User: The target is a bacterial globin: MELSDEQKELFASYRVGDTQYQLAGGEEGCFKLANDFYDQMETLEETQHILSLHPNNLEESRDKLARFLCFYLNGPHLYQEKYGNIQLGAAHAHIPIGSAERDAWLFCMARALDAQPWDQNFKEFLFIRFQTPAHRIQNRP
The starting nanobody is: QLQLVESGGGLVQAGGSMRLSCAASRNVIYYETGWHRQAPGKQRELVAKIWLVRIDYADSVKGRFTISRDNTKNTVYLQMNSLKVEDTAVYYCAARLTEGSPPYWGQGTQVTVSS

The predicted pose of the binder on its target:
Amino acid sequence: MELSDEQKELFASYRVGDTQYQLAGGEEGCFKLANDFYDQMETLEETQHILSLHPNNLEESRDKLARFLCFYLNGPHLYQEKYGNIQLGAAHAHIPIGSAERDAWLFCMARALDAQPWDQNFKEFLFIRFQTPAHRIQNRP
Amino acid sequence: QLQLVESGGGLVQAGGSMRLSCAASRNVIYYETGWHRQAPGKQRELVAKIWLVRIDYADSVKGRFTISRDNTKNTVYLQMNSLKVEDTAVYYCAARLTEGSPPYWGQGTQVTVSS
């Protein structure tokens, strides 16, 4: 795959400091993305299995993802402040998470990103970044 | 869940043009989507793929084929120009969300290029 020189410079600029956090709209933007993510999961027929792996009340799940996003986009460590250290693999070891569950997670994130008023290059950059946590949580083929 | 249906194949003279379509059952904007082909007696090979802002082509089709998509129709296209007899194959549409996922495949459409 080939990026133009302009795209390479743009993607490099996203990695500077807290640029991703600021471009996402800070805390409010990260929280909106997390809530849109779970809104997709609740409404889509394809995601009902992964939804069933969550408690009936999603308020904690929404809060955890929102705070993780703040950290992951190089913003404040809001997850750690409330929930402690981030241990993605260990936190999910008791749940069977295979490629189908990983792909459903990525599907929800894709739809949530698509709903944001952000530049398309930034959305695509973030979707690439979200590959890492999605694959790290996977504990089955 | 994701279903892919190819259309637009057929018989065409060398030097001609043809456009293949792949209709998806849902929005595939964030999916890696693309076209593969399989000629008789050969392995299936990548022809073109599009993922986000990135487009890749096999060397054998660069400058002749163009992949594109219309997200309002959930459709991916392959415009094939300057067709050669060597382009004769069954063309398959494929889509996946991430590297390592088994792709969703269409049924394939035959393209036959006559001299």
């Amino acid at each position: 795959m080939e990026l133009s020189d302009e795209q390479k410079e743009l993607f490099a600029s996203y990695r500077v400091g807290d640029t991703q956090y600021q471009l996402a709209g800070g805390e409010e933007g990260c929280f909106k993305l997390a809530n849109d993510f779970y809104d997709q999961m609740e409404t889509l027929e394809e995601t009902q299995h992964i939804l069933s792996l969550h408690p009936n009340n999603l308020e904690e799940s929404r809060d955890k993802l929102a705070r993780f996003l703040c950290f992951y986009l190089n913003g404040p460590h809001l997850y750690q402040e409330k929930y402690g250290n981030i241990q993605l693999g260990a936190a999910h070891a008791h749940i069977p998470i295979g490629s189908a569950e990983r792909d459903a997670w990525l599907f929800c994130m894709a739809r949530a990103l698509d709903a944001q008023p952000w530049d398309q290059n930034f959305k695509e950059f973030l979707f690439i970044r979200f590959q890492t946590p999605a694959h790290r949580i996977q504990n089955r083929p | 869940q994701l279903q892919l249906v190819e259309s637009g194949g057929g018989l065409v003279q060398a030097g001609g043009s043809m456009r293949l379509s792949c209709a998806a059952s849902r929005n595939v904007i964030y999916y890696e989507t693309g076209w593969h082909r399989q000629a008789p007696g050969k392995q299936r090979e990548l022809v073109a793929k599009i993922w986000l802002v990135r487009i890749d082509y096999a060397d054998s089709v660069k400058g002749r084929f163009t992949i594109s998509r219309d997200n309002t129709k959930n459709t991916v296209y392959l415009q094939m120009n300057s067709l050669k007899v060597e382009d004769t194959a069954v063309y398959y549409c494929a889509a996946r969300l991430t590297e390592g996922s088994p792709p969703y495949w269409g049924q394939g459409t035959q393209v036959t290029v006559s001299s």

Expert: Every structure and effect described here is computed, not measured.

User: Binder T98 rests against target R102 and L106 and hydrogen-bonds to Q131 and H135. Would T98K likely compromise the binder's hold?

Expert: Yes, it is predicted to loosen. The variant cannot be placed reliably, but lysine may be too long, and its charge may repel target R102.

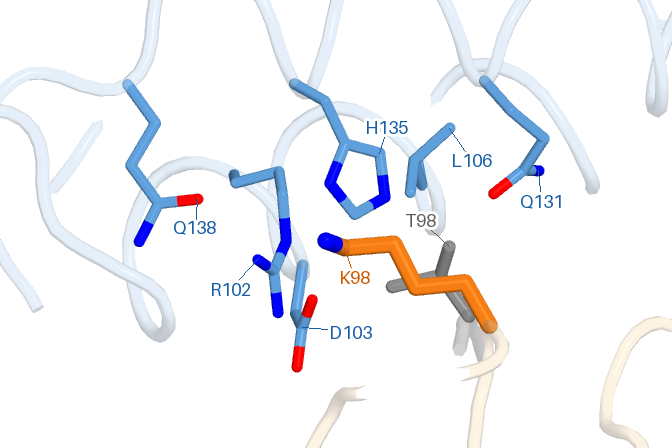
T98K overlaid on the parent pose near target R102, Q131 and H135, with the old side chain gray, the new orange and target residues blue. In every panel, a dashed line is a polar contact in that particular model; the text follows the consensus of the predictions, so the two can differ.

User: Binder N27 grazes target D114, while binder S101 hydrogen-bonds to target R102 and D103. How would you describe the impact of N27R with S101Y?

Expert: Negative, according to the prediction. No dependable pose emerges. Tyrosine might disrupt serine's hydrogen bonds, but either change could be responsible.

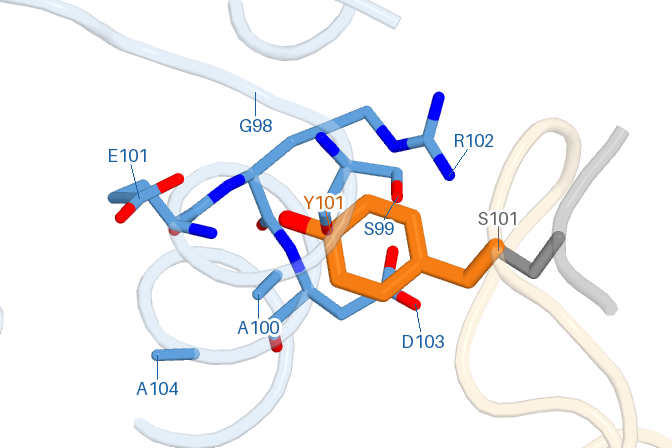
S101Y overlaid on the parent pose near target R102 and D103.

User: Binder W51, in CDR2, lies against target I128. Predict the direction in which W51L shifts affinity.

Expert: Downward; predicted affinity drops sharply. The new contacts are uncertain, but leucine probably covers less of this nonpolar surface than tryptophan does.

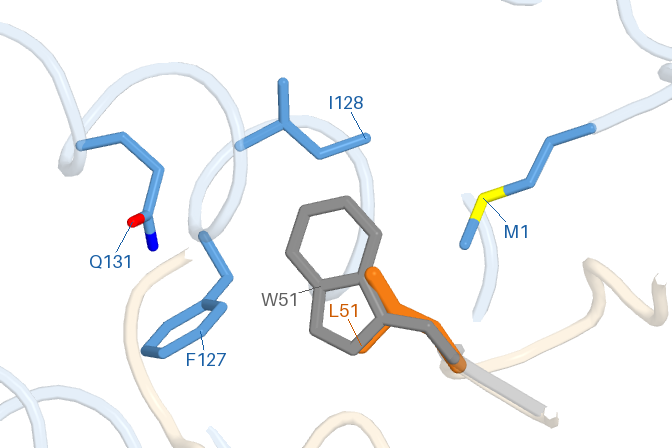
W51L overlaid on the parent pose near target F127 and I128.

User: Binder D56 brushes target M1, and binder T98 hydrogen-bonds to target Q131 and H135. What is the expected effect of D56F with T98E?

Expert: They are expected to diminish binding, with no clear pose. Glutamate may be too long here, although its effect is not isolated.

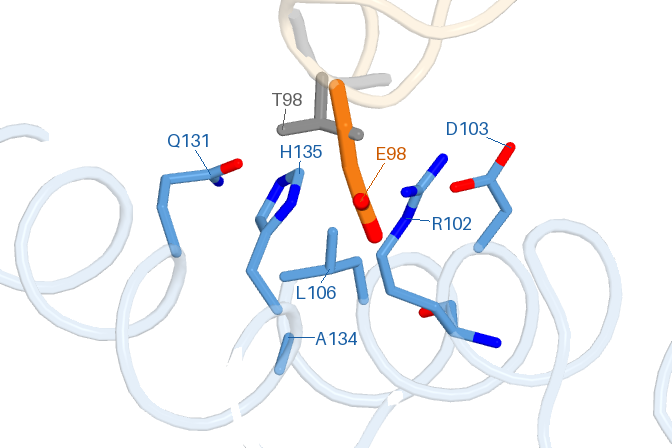
T98E overlaid on the parent pose near target D103, Q131 and H135.

User: Binder Y30 contacts target A110, D114 and F127, while binder Y31 skims target F107. Is binding better after Y30I with Y31F, or not?

Expert: Not better; it is predicted to be far worse. The geometry is unresolved, so losing either the first tyrosine's ring or the second's hydroxyl could matter.

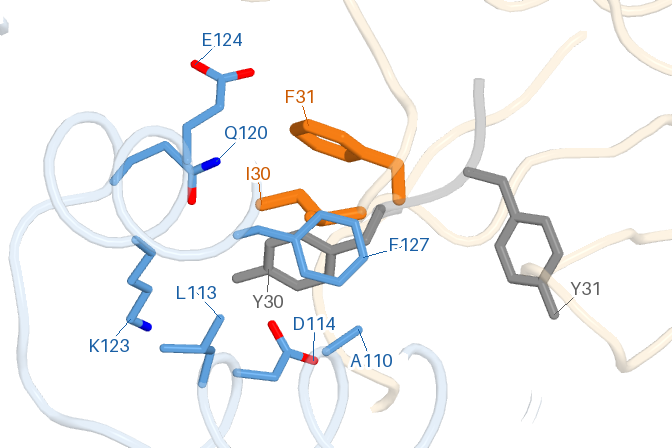
Y30I and Y31F with target A110, D114 and F127.

User: Binder I29 has no consistent target contact, while binder T98 meets target R102, L106, Q131 and H135. Would I29R with T98S likely compromise the hold?

Expert: Unlikely; the hold is predicted to tighten, and both changes enter the parent sequence. Binder R29 reaches target Q120, binder S98 keeps the bonds to target Q131 and H135, and binder Y30 gains a hydrogen bond to target D114. The added CDR1 contacts may explain this, but neither change can be credited alone.

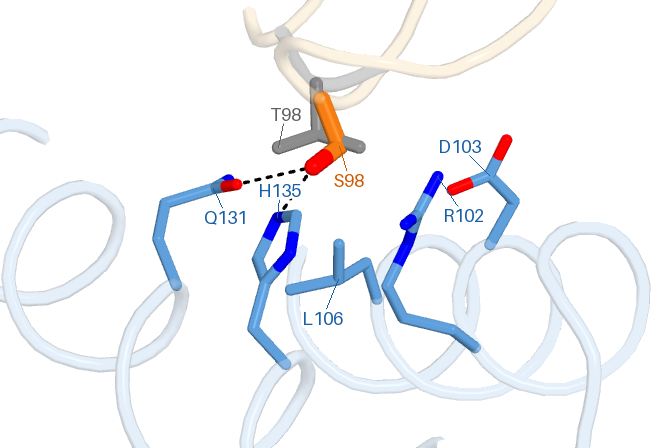
T98S with target Q131 and H135.

User: Binder K49 and R54 both touch target M1. How would you describe the impact of K49R with R54A?

Expert: Positive, by prediction, so both join the parent sequence. Binder A54 still touches target M1, while binder R49 has no stable partner. These contacts do not explain the gain.

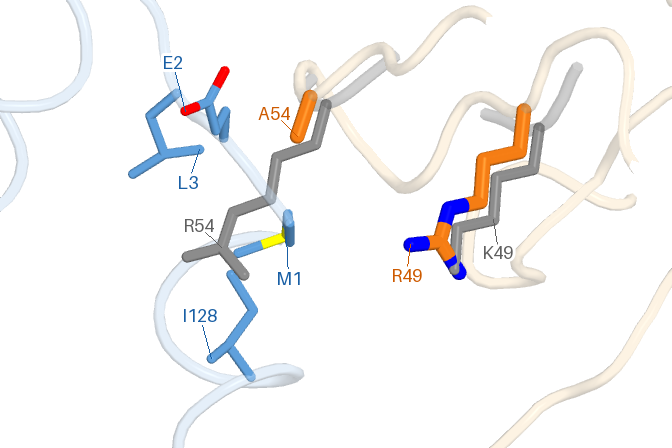
K49R and R54A with target M1, E2 and L3.

User: Binder Y30 now sits against target A110, D114, E124 and F127 and hydrogen-bonds to Q120. Which way does Y30I alone shift affinity?

Expert: Steeply downward, as modelled. No trustworthy pose results, but isoleucine presumably cannot replace a ring that spans two helices and a hydroxyl that bonds to them.

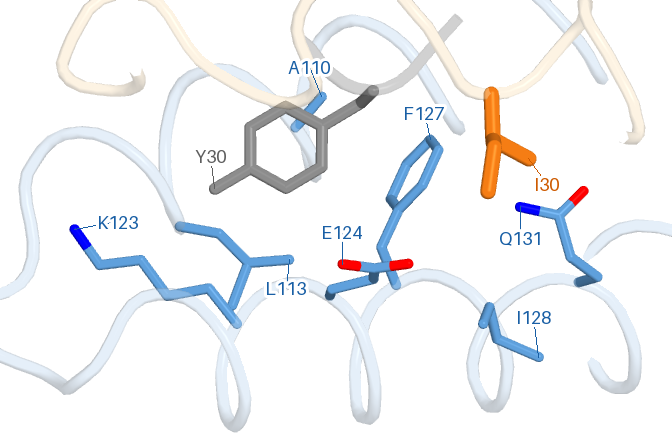
Y30I with target A110, E124 and F127.

User: Binder R26 forms a salt bridge with target E46 and leans on F107; binder S101 bonds to target R102 and D103. What is the expected effect of R26F with S101R?

Expert: They are expected to diminish binding greatly, leaving the pose uncertain. Phenylalanine cannot form the salt bridge, and arginine may crowd or repel target R102. Either could account for the loss.

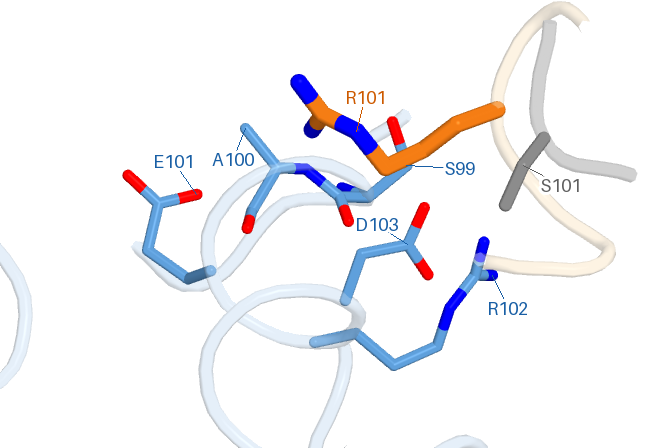
S101R overlaid on the parent pose near target R102 and D103.

User: Is binding better after S101W alone, which replaces that same partner of target R102 and D103?

Expert: No, predicted binding is much worse. The placement is unclear, but tryptophan probably cannot fit where serine's small hydroxyl bonds to the helix.

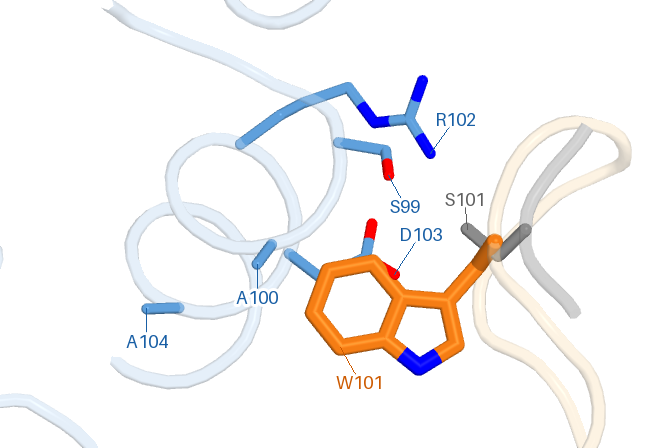
S101W overlaid on the parent pose near target S99, R102 and D103.

User: Binder Y31 lightly touches target F107, and binder L52 rests on target E124 and I128. Would Y31I with L52H likely compromise the hold?

Expert: Yes, severely, in the prediction, and no reliable pose remains. Polar histidine may suit target I128 poorly, though the tyrosine change could also be responsible.

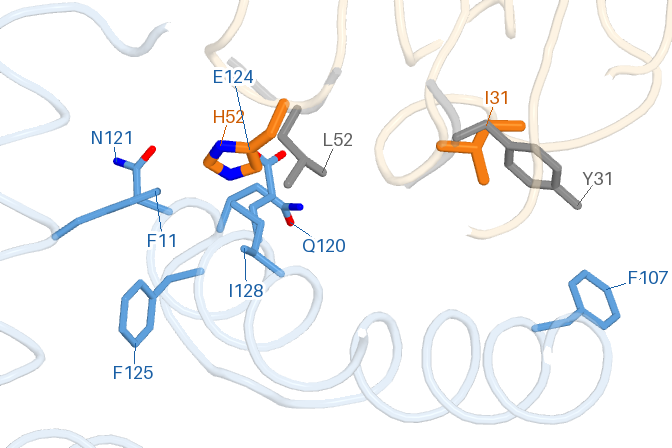
Y31I and L52H overlaid on the parent pose near target F107, E124 and I128.

User: Binder S98 hydrogen-bonds to target Q131 and H135. How would you describe the impact of S98H?

Expert: Strongly negative, as computed. Its contacts are undetermined, but as with lysine and glutamate, the side chain may simply be too large.

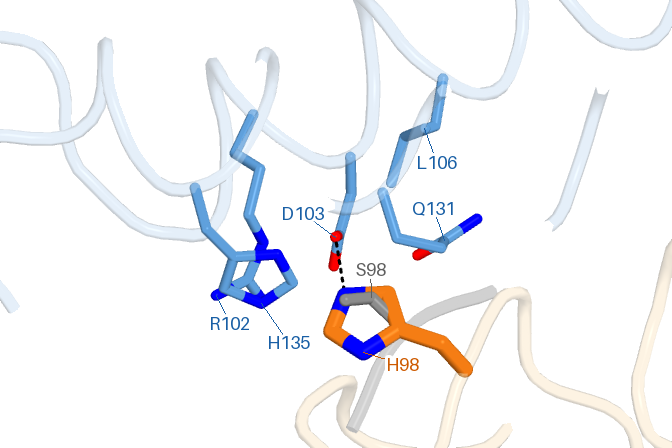
S98H with target L106, Q131 and H135.

User: Binder W51 now contacts target M1, F127, I128 and Q131, and binder A54 touches target M1. Predict how W51V with A54F shifts affinity.

Expert: Downward; predicted affinity falls a long way. Binder F54 meets target L3, but binder V51 holds no lasting contact, and binder L97 loses target F127. Given W51L, losing tryptophan is the likelier cause, although this pair does not isolate it.

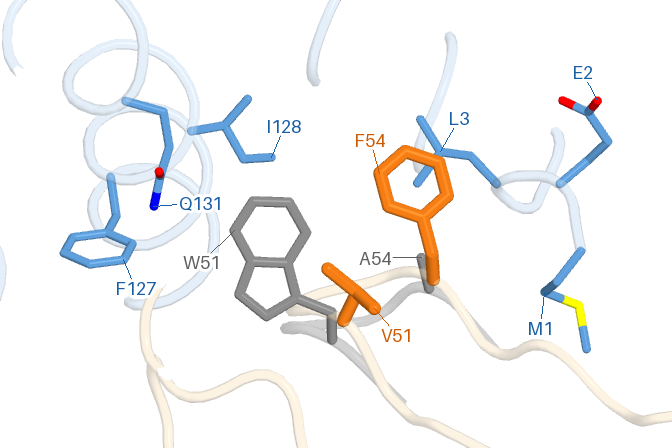
W51V and A54F with target M1, L3, F127 and I128.

User: Binder Y31 only grazes target F107. Briefly, what is the expected effect of Y31I alone?

Expert: It is expected to diminish binding greatly, with no settled pose. So slight a contact does not explain this; the tyrosine may instead support the binder's loop shape.

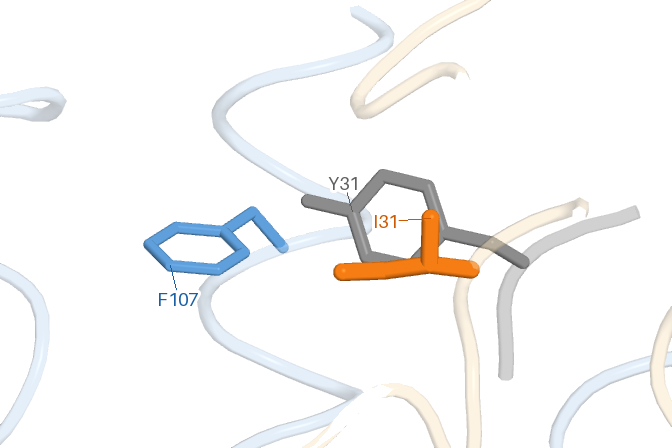
Y31I with target F107.

User: Binder V53 lies against target Q7. Is binding better after V53G, or not?

Expert: Better, yes, by prediction, and V53G joins the parent sequence. Binder G53 hardly reaches target Q7, but the backbone of binder L52 now hydrogen-bonds to it. Binder A54 gains target L3, while binder W51 loses target I128. Glycine may let CDR2 settle closer to the target's N-terminus.

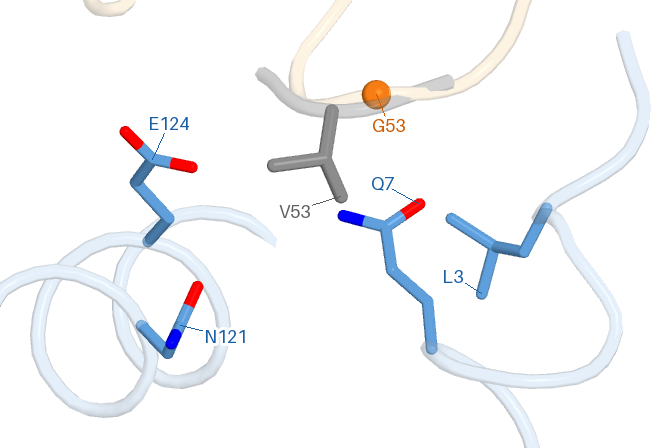
V53G with target L3 and Q7.

User: Binder W51 touches target M1, F127 and Q131. Binder L97 nestles against target L106, F107 and F127, its backbone bonding to Q131. Would W51K with L97T likely compromise the hold?

Expert: Yes, a far weaker hold is predicted. The arrangement is uncertain, but both changes make nonpolar side chains polar, probably sacrificing hydrophobic packing.

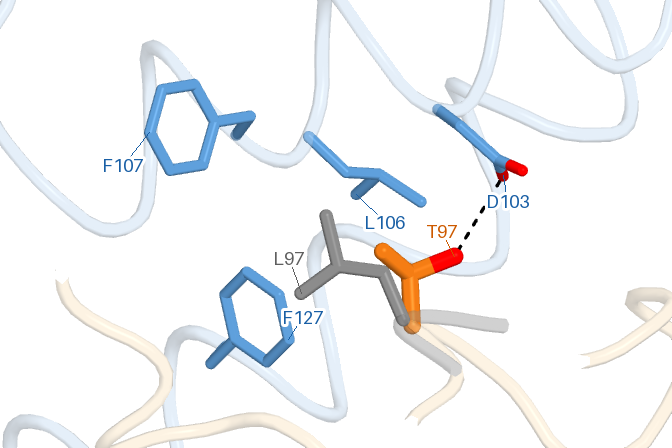
L97T with target L106, F107 and F127.

User: Binder N27 now hydrogen-bonds to target D114, and binder L97 covers that same nonpolar patch. How would you describe the impact of N27Y with L97T?

Expert: Very negative, as modelled. Binder Y27 keeps the bond and touches target A110, R111 and D114, but binder Y30 loses target D114 and binder R29 loses target Q120. Binder T97 leaves the patch and hydrogen-bonds to target D103. Either disruption could outweigh the new contacts.

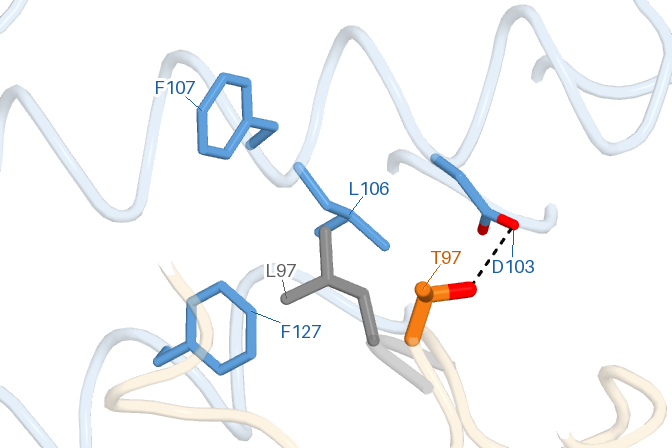
L97T with target D103, L106, F107 and F127.

User: Binder S98 bonds to target Q131 and H135, and binder P102 brushes target S99. In which direction does S98Q with P102H shift affinity?

Expert: Downward; computed affinity drops steeply. Binder Q98 contacts target R102, L106 and H135 and hydrogen-bonds to D103 and H135, while binder H102 finds no regular partner. Binder W51 regains target I128, and binder L97 touches target D103 but loses its backbone bond to Q131. Longer glutamine, or losing rigid proline, may displace CDR3.

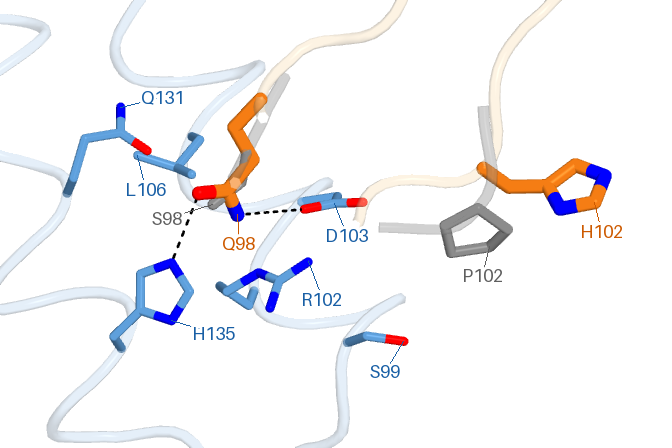
S98Q and P102H with target D103, Q131 and H135.

User: Which sequence ranks highest overall?

Expert: The one carrying I29R, K49R, V53G, R54A and T98S, predicted to bind far better than the start: QLQLVESGGGLVQAGGSMRLSCAASRNVRYYETGWHRQAPGKQRELVARIWLGAIDYADSVKGRFTISRDNTKNTVYLQMNSLKVEDTAVYYCAARLSEGSPPYWGQGTQVTVSS

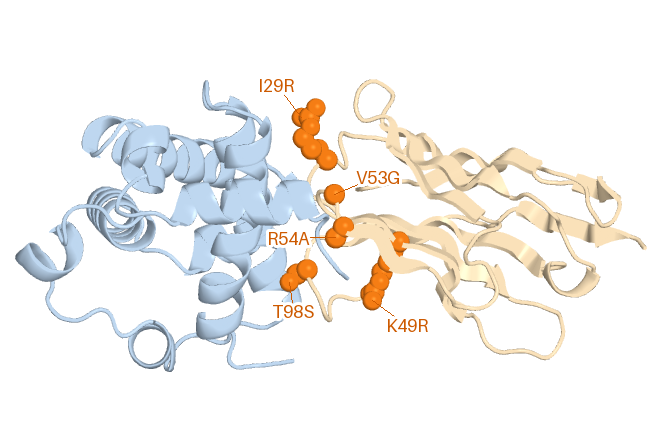
The whole complex, with the target pale blue, the binder pale orange and changed side chains as orange spheres.

User: What does this target want from a binder?

Expert: The predictions favor aromatic and nonpolar side chains at binder Y30, W51, L52 and L97, gathered around target F127. Binder Y31 is also worth keeping despite its slight contact. Around this core, binder R26 and R29 form salt bridges with target E46 and D114, respectively, and binder N27 and Y30 hydrogen-bond to that aspartate.

Elsewhere they favor small residues: serines at binder 98 and 101, bonding to target Q131 and H135 and to R102 and D103, and binder G53 and A54 near the target's N-terminus. They argue against shrinking the aromatics, making the core polar, or putting bulky side chains at 98 and 101. The preferences at binder 26, 27, 29, 52, 54 and 97 are less certain, because those positions change only alongside others.